Student: The target is tRNA(adenine(34)) deaminase, or possibly one domain of it: MDLESYLKNVTIKESKDERESWDDYFKRLARLIAERSTCVHRKVGALIVKDKRILATGYNQPPSGFPHCDQIGCIRDDLDIPSGRNQEICYGLHAEQNALMQAAKFGISTEGATIYVTHKPCSVCARLIINAGIKRVVYIEGYPDPLTDFFFKTCGIEVYGGGESEGR

The starting design is a 75-residue minibinder: GEIEEIRRLVEEQIRLVMNDGSISPRAKRIFAMAMEPVFPSSVEVLERGFSLDEAKAFLLGSVQKIIDFVKAEFQ

This is the structural model for those sequences.
Amino acid sequence: MDLESYLKNVTIKESKDERESWDDYFKRLARLIAERSTCVHRKVGALIVKDKRILATGYNQPPSGFPHCDQIGCIRDDLDIPSGRNQEICYGLHAEQNALMQAAKFGISTEGATIYVTHKPCSVCARLIINAGIKRVVYIEGYPDPLTDFFFKTCGIEVYGGGESEGR
Amino acid sequence: GEIEEIRRLVEEQIRLVMNDGSISPRAKRIFAMAMEPVFPSSVEVLERGFSLDEAKAFLLGSVQKIIDFVKAEFQ
Repeated sequence: MDLESYLKNVTIKESKDERESWDDYFKRLARLIAERSTCVHRKVGALIVKDKRILATGYNQPPSGFPHCDQIGCIRDDLDIPSGRNQEICYGLHAEQNALMQAAKFGISTEGATIYVTHKPCSVCARLIINAGIKRVVYIEGYPDPLTDFFFKTCGIEVYGGGESEGR
Repeated sequence: GEIEEIRRLVEEQIRLVMNDGSISPRAKRIFAMAMEPVFPSSVEVLERGFSLDEAKAFLLGSVQKIIDFVKAEFQ
């Protein structure tokens, strides 16, 4: 059978599509991204996706050119700052912030995108995500944050977390 | 029970803020809206196995964060 005859006779089967969902796939990628973080307490990863294409990635780390926290030490530990208190005292930018700044640095629009994050965004990141035009947030785990919930619900952001994935 | 104690505490916090004359009417309206997820979030803390005292601390901390936000933005 030559190529022309083969192509005239080829059939297309119904796909069972036994692959994981796109949301589960991108959540796994966010976990992988988080492994690059040098934070001694919590490694967070984020990626921004539109039309199944990765637009930007980020993990929590100090600004570019600043020493990593596993080298300079954690300022929160050095000052004995209790967990959950004075969260602004940290050398690191959040994974979401770094992903958004990567997109901005390279001139990539995040309008209409989905952000995948290993941990629930704080209320500052929630507002940044909204203003970046992101419409959908998927996170894996995180502690309750009522102010974050208020921002996302009020602004009509689609949110999935803690095993509530409904993505493609 | 514990869930009802959390509910009563949320209601008390709303009442205290709504009666606070130092908070503008605009800030009070936004406070009330932002408080809606506080009750279910505090119950979630209990469901994760934290103590009632820890859930109350989370609740009161959340209330203070919302107060600080509305005073900064809508006062």

How does it sit on the target?

Tutor: All structures and binding effects here are computed, and none has been tested experimentally. The binder's second and third helices cover a target loop, G142 to D145, and the helix after it. At the loop, binder E44, V45, F50 and F58 gather around target Y143 and P144, while R48 hydrogen-bonds to the backbone of G142. Binder P37, V38, S41, F58 and S62 surround target P146. Farther along, binder I30, M33 and A34 meet target F150, and F69 rests against L147 and F151.

Student: What happens with V38→T/R48→M/F58→I/F69→Y?

Tutor: Predicted binding is greatly reduced, and the variant has no reliable placement. T38 puts a hydroxyl where valine touched target P146, M48 cannot make arginine's hydrogen bond, I58 removes an aromatic ring, and Y69 adds a polar group to a hydrophobic contact. Any could contribute. The starting sequence remains the working design.

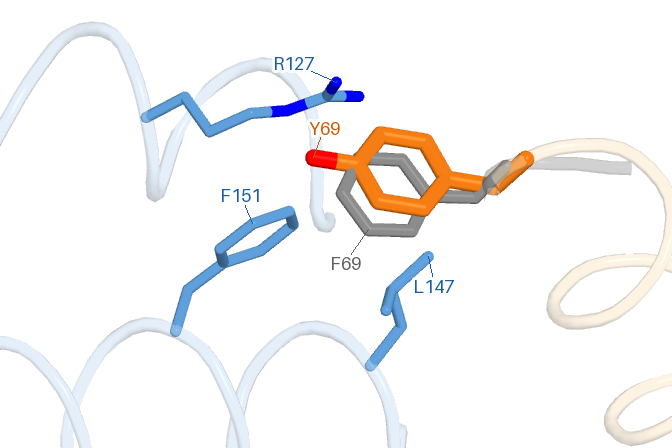
F69→Y near target R127, L147 and F151, overlaid on the earlier pose, with the old side chain gray, the new one orange and target residues blue. Throughout, dashed lines are the polar contacts of just the one model drawn; only those that persist from model to model count as bonds in the text.

Student: And V45→N alone?

Tutor: It is predicted to bind far worse. V45, on the second helix, lies against target Y143 and P144, and with asparagine the model finds no dependable pose. An amide probably suits those ring surfaces poorly, since it would give up water without an obvious hydrogen-bond partner. Valine stays.

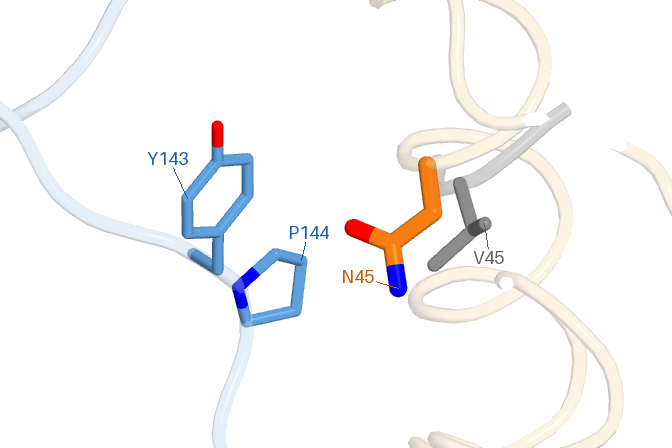
V45→N beside target Y143 and P144.

Student: How does A34→R/P37→Y fare?

Tutor: Predicted binding drops sharply, so neither mutation is kept. Binder A34 sat against target F150, and P37 against P146 and D149. Both replacements are much larger, and arginine brings charge to an aromatic surface. Crowding is plausible, but the pose is uncertain and the pair doesn't reveal which mutation is responsible.

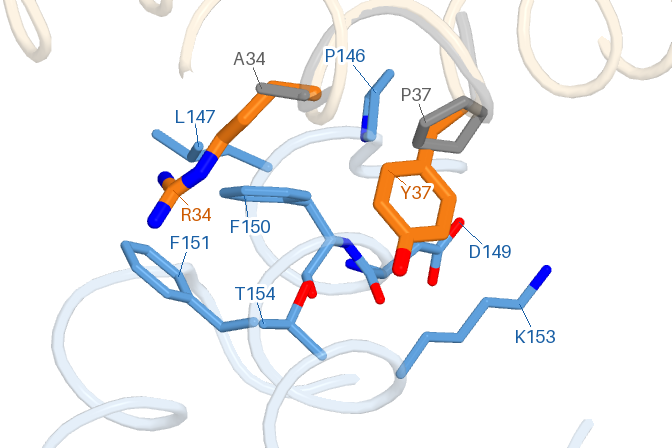
A34→R/P37→Y overlaid on the earlier pose, near target P146, D149, F150 and K153.

Student: What about I30→Q?

Tutor: That variant is predicted to bind much worse and is set aside. Isoleucine on the second helix gives target F150 a branched hydrocarbon surface, while the glutamine version has no well-defined docking position. I infer that F150 needs nonpolar cover here.

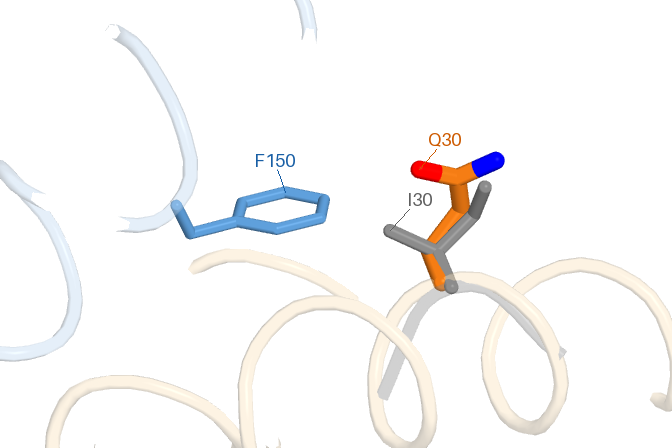
I30→Q with target F150, overlaid on the earlier pose.

Student: Suppose the mutation is F58→L.

Tutor: Predicted binding is heavily reduced. From the third helix, F58 spans target Y143, P144 and P146, and with leucine the complex becomes uncertain. Leucine is hydrophobic too, so size and shape seem to matter: a flat aromatic face can lie against tyrosine and proline rings in a way a shorter, branched chain cannot. F58 is retained.

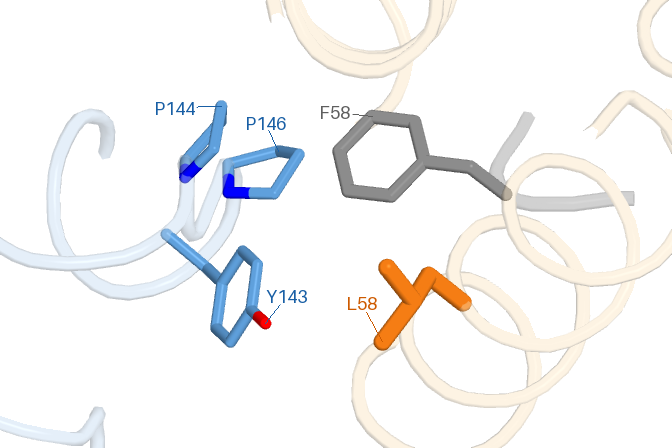
F58→L facing target Y143, P144 and P146.

Student: What does E44→Y do?

Tutor: It is predicted to bind worse, though the loss is smaller than the earlier ones. Binder E44 leans on target P144, probably through its methylene groups. Tyrosine can often stack on proline, yet this variant yields no trustworthy pose, and the contacts don't explain why. The working design keeps E44.

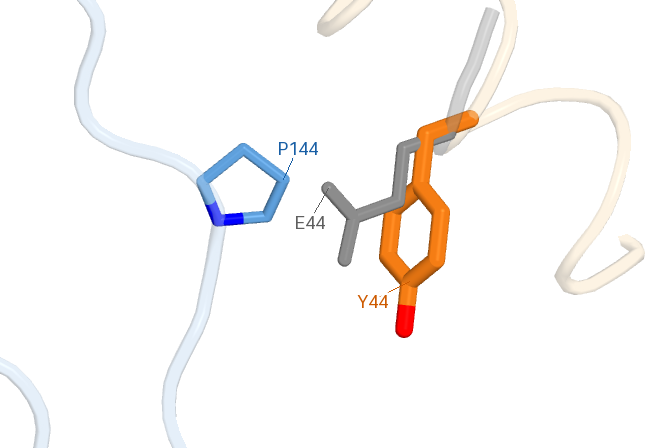
E44→Y next to target P144.

Student: And F50→E?

Tutor: Predicted binding is improved. In the loop between the binder's second and third helices, F50 simply packed against target Y143. Glutamate still touches that tyrosine and adds a hydrogen bond to it. Tyrosine has a polar hydroxyl as well as a ring, so a carboxylate may be the more complete partner here. E50 enters the working design.

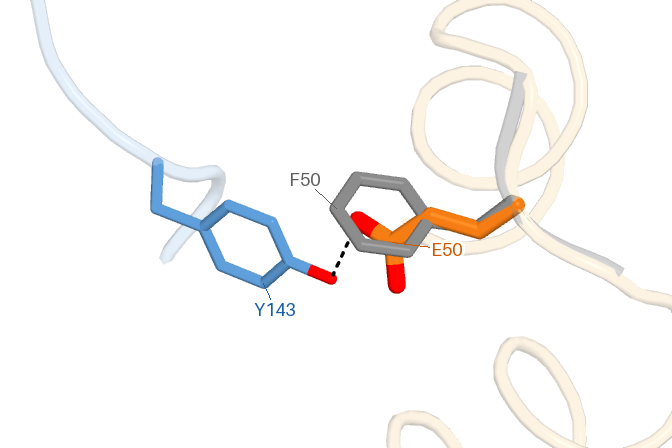
F50→E alongside target Y143.

Student: How does K65→Q compare with that?

Tutor: Predicted binding is essentially unchanged. K65, on the third helix, only grazes target L147, whereas glutamine settles against it. The closer contact apparently adds little, and the mutation isn't adopted.

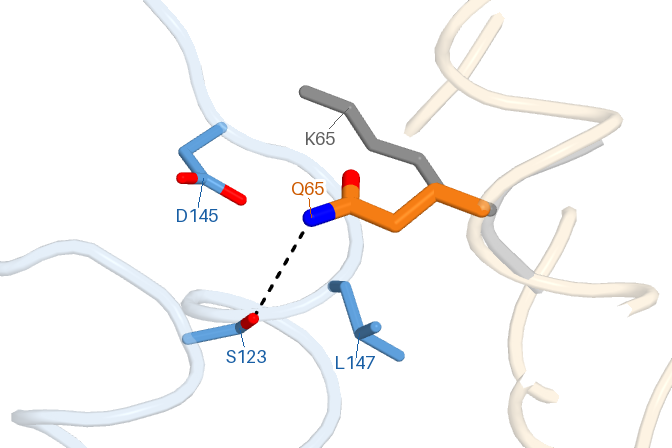
K65→Q near target S123, D145 and L147.

Student: What comes of E36→Q?

Tutor: A large reduction in predicted binding. In the working design, E36 on the second helix forms a salt bridge with target K153. Glutamine has nearly the same shape without the charge, and the variant cannot be placed with confidence. That suggests the charge pair matters in this design, so E36 stays.

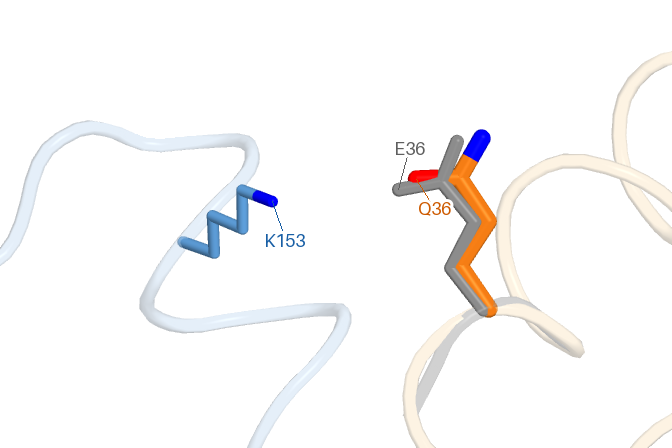
E36→Q with target K153, overlaid on the earlier pose.

Student: What about P37→E/K71→R?

Tutor: This variant is predicted to bind better, and it becomes the working design. Binder E37 keeps proline's contacts with target P146 and D149, reaches F150 and K153, and takes over the salt bridge to K153 from E36. Elsewhere, binder R48 now also rests on target P144. The wider contact may outweigh having E37 close to the like charge of D149. Position 71 has no steady target contact with either residue, so E37 is the likelier cause, though it isn't isolated.

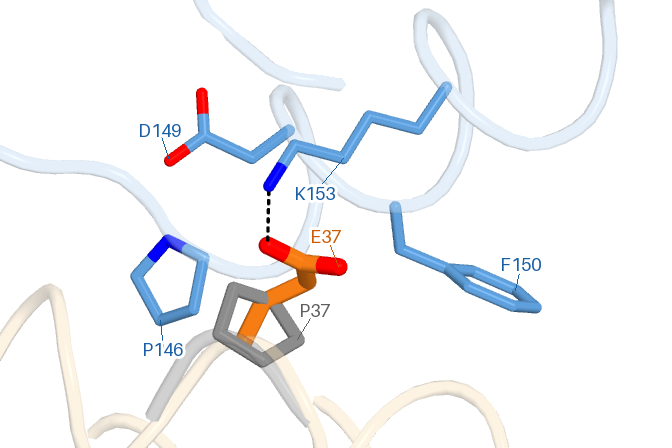
P37→E among target P146, D149, F150 and K153.

Student: And M18→Q?

Tutor: It makes no real difference to predicted binding. Position 18 is on the binder's first helix, and neither side chain engages the target consistently. Methionine remains.

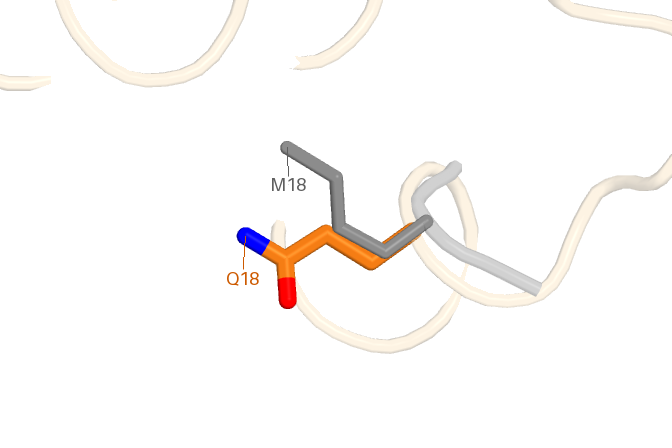
M18→Q, with no target residue close enough to be drawn.

Student: How does I30→R/E37→D/V38→E/F58→W turn out?

Tutor: It is predicted to bind far worse, with no convincing pose, and is dropped. R30 and E38 put charges where hydrocarbon met target F150 and P146. D37 shortens the reach toward K153, and W58 needs more room than phenylalanine. The loss fits the earlier sensitivity at binder positions 30 and 58, but cannot be assigned to either.

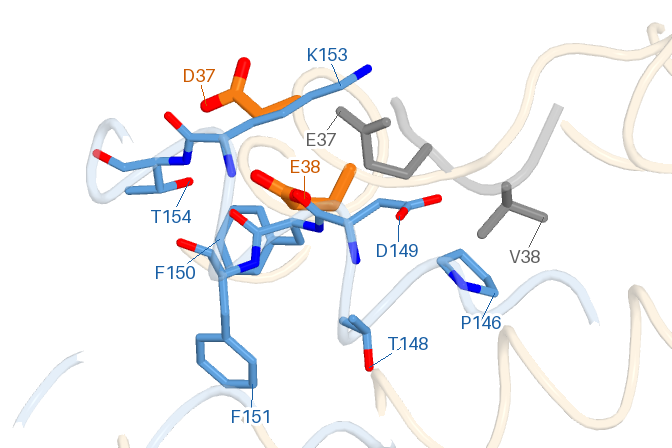
E37→D/V38→E overlaid on the earlier pose, near target P146, D149, F150 and K153.

Student: And I30→K/E37→H/V45→W/F58→I?

Tutor: Predicted binding falls steeply, so the working design stands. Lysine replaces nonpolar cover for target F150, histidine gives up the salt bridge to K153, and W45 and I58 reshape the surface that fitted Y143 and P144. Extra bulk at one position need not make up for less at another. With the placement unresolved, these remain possible causes only.

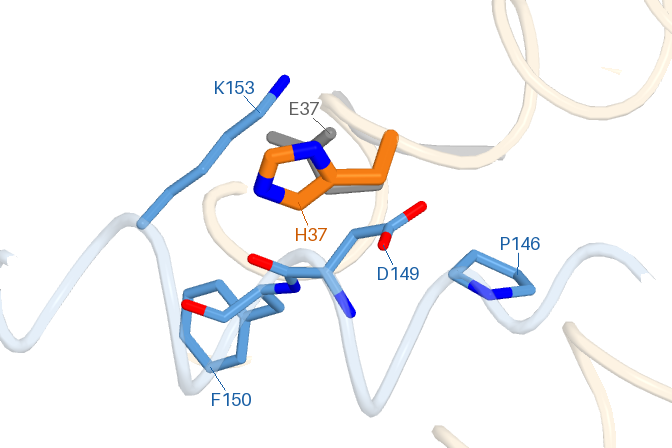
E37→H overlaid on the earlier pose, near target P146, D149, F150 and K153.

Student: What happens with A34→E/E37→D/F58→R/F69→Y?

Tutor: The variant is predicted to bind much worse and isn't carried forward. E34 brings an acid to target F150, and R58 brings a base to the rings of Y143, P144 and P146. Shielding such charges from water is usually costly. D37 and Y69 also alter existing contacts, and no reliable pose is available to separate the effects.

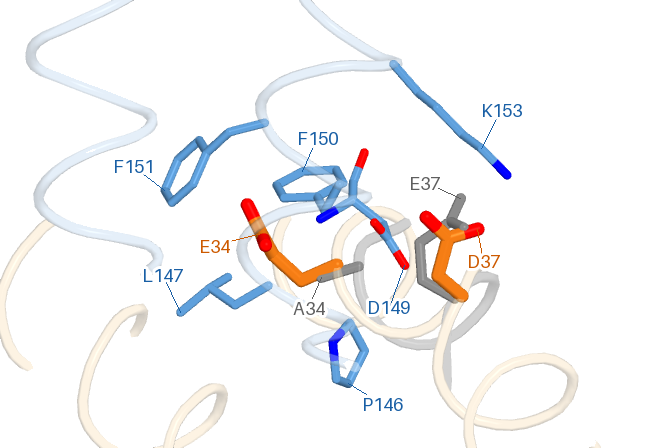
A34→E/E37→D overlaid on the earlier pose, near target P146, D149, F150 and K153.

Student: What about R29→E/K65→Q?

Tutor: Predicted binding stays about level. Binder Q65 again turns a glancing touch on target L147 into a closer contact, with no evident benefit. Position 29, on the second helix, has no steady target contact before or after. The pair isn't taken up.

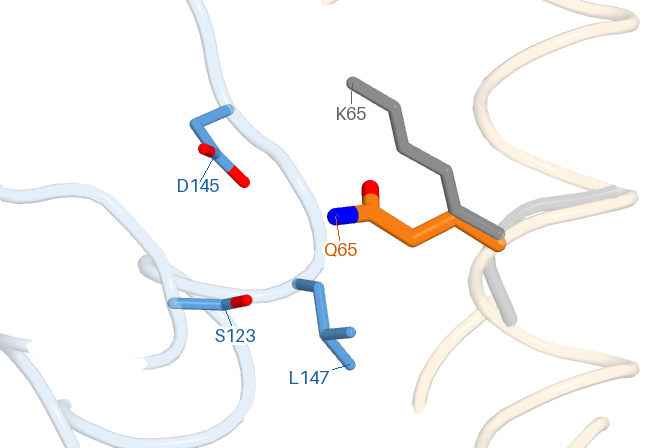
K65→Q beside target S123, D145 and L147.

Student: And R29→E by itself?

Tutor: Predicted binding is practically unchanged, as is the working design. Reversing this charge probably matters little because neither side chain has a lasting partner on the target.

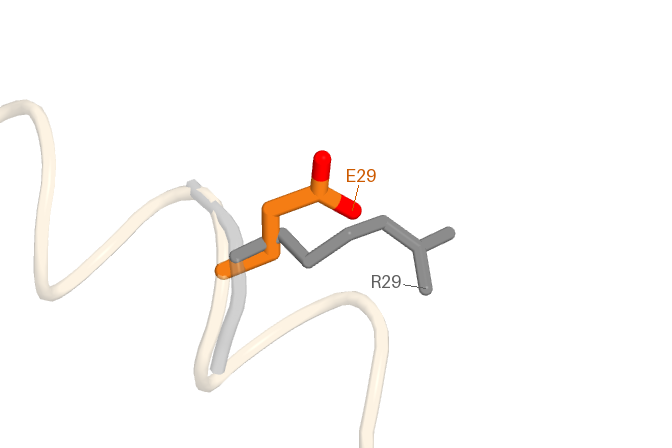
R29→E, with no target residue near enough to show.

Student: How does E44→Y/R48→M/F58→I/F69→R fare?

Tutor: Predicted binding is severely reduced, the pose is indeterminate, and nothing is kept. M48 forfeits the group that hydrogen-bonded to target G142, I58 lacks the aromatic face, and R69 places a charge where phenylalanine met L147 and F151. Y44 was already unfavorable alone in the starting design, but all four may contribute.

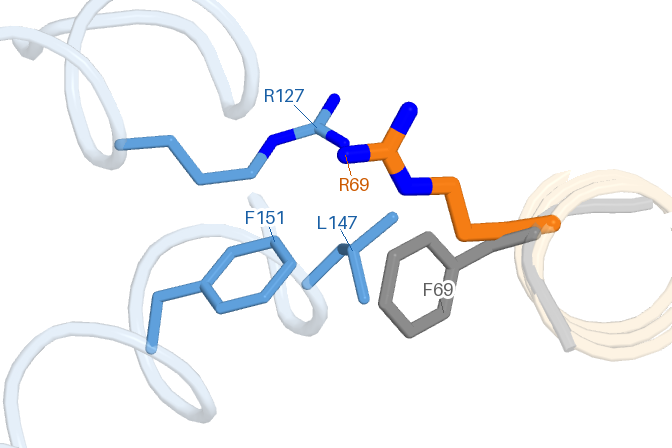
F69→R overlaid on the earlier pose, near target R127, L147 and F151.

Student: And R29→E/E37→Y/A55→T/K65→Q?

Tutor: It is predicted to bind better, and all four mutations join the working design. Binder Y37 lies across target P146, D149, F150 and K153. It gives up the salt bridge but also removes the like-charge pairing with D149, and its ring offers a broad surface. E29 and T55 have no steady target contact, while Q65 just brushes D145 and L147.

Since R29→E/K65→Q was neutral, Y37 is the likeliest contributor, although T55 or the combination could matter. Tyrosine at 37 also appeared in the much poorer variant with A34→R. That casts suspicion on the arginine, though the designs differ elsewhere too.

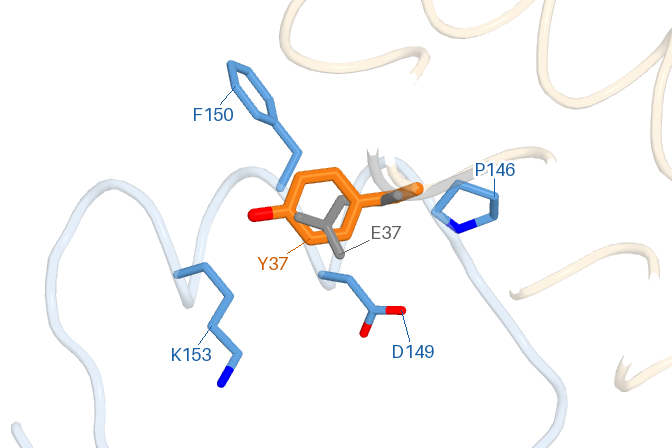
E37→Y against target P146, D149, F150 and K153.

Student: Which design is best overall?

Tutor: This one, which differs from the start by R29→E/P37→Y/F50→E/A55→T/K65→Q/K71→R. It has a confidently modeled interface and is predicted to bind far better than the starting design.

Its sequence is: GEIEEIRRLVEEQIRLVMNDGSISPRAKEIFAMAMEYVFPSSVEVLERGESLDETKAFLLGSVQQIIDFVRAEFQ

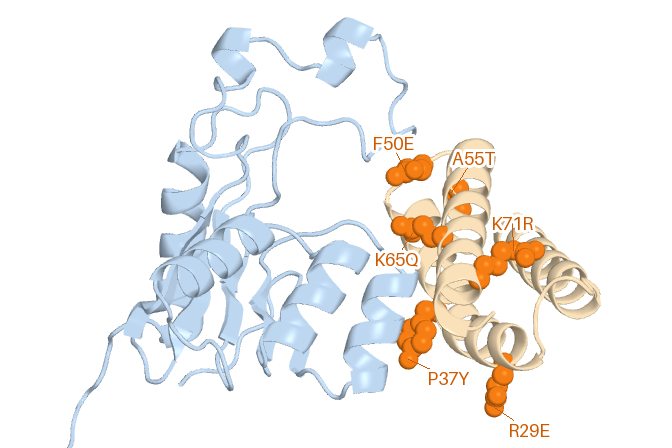
The whole final complex, with the target pale blue, the binder pale orange and side chains that differ from the start as orange spheres.

Student: So what does this target want from a binder?

Tutor: The predictions favor a closely fitted, mostly nonpolar surface over the target's Y143, P144, P146 and F150. The clearest evidence is for binder I30, V45 and F58: hydrophobic side chains at the first two, and phenylalanine at 58, where even leucine falls short. A34, V38, F69 and the backbone hydrogen bond from R48 also look worth keeping, though they changed only in combinations. M33, S41 and S62 complete the surface and were never varied.

Around that core, the predictions favor glutamate at binder position 50 to hydrogen-bond with target Y143, and glutamate over tyrosine at 44. At 37 they favor a side chain that reaches from target P146 to F150 and K153, with tyrosine in the best design. The acid at binder position 36 mattered while it paired with K153, although the best design does without that bridge. The tested mutations at binder positions 18, 29 and 65 do little by themselves. The main things the predictions argue against are polar or charged replacements in the hydrophobic patch and reshaping the ring at 58.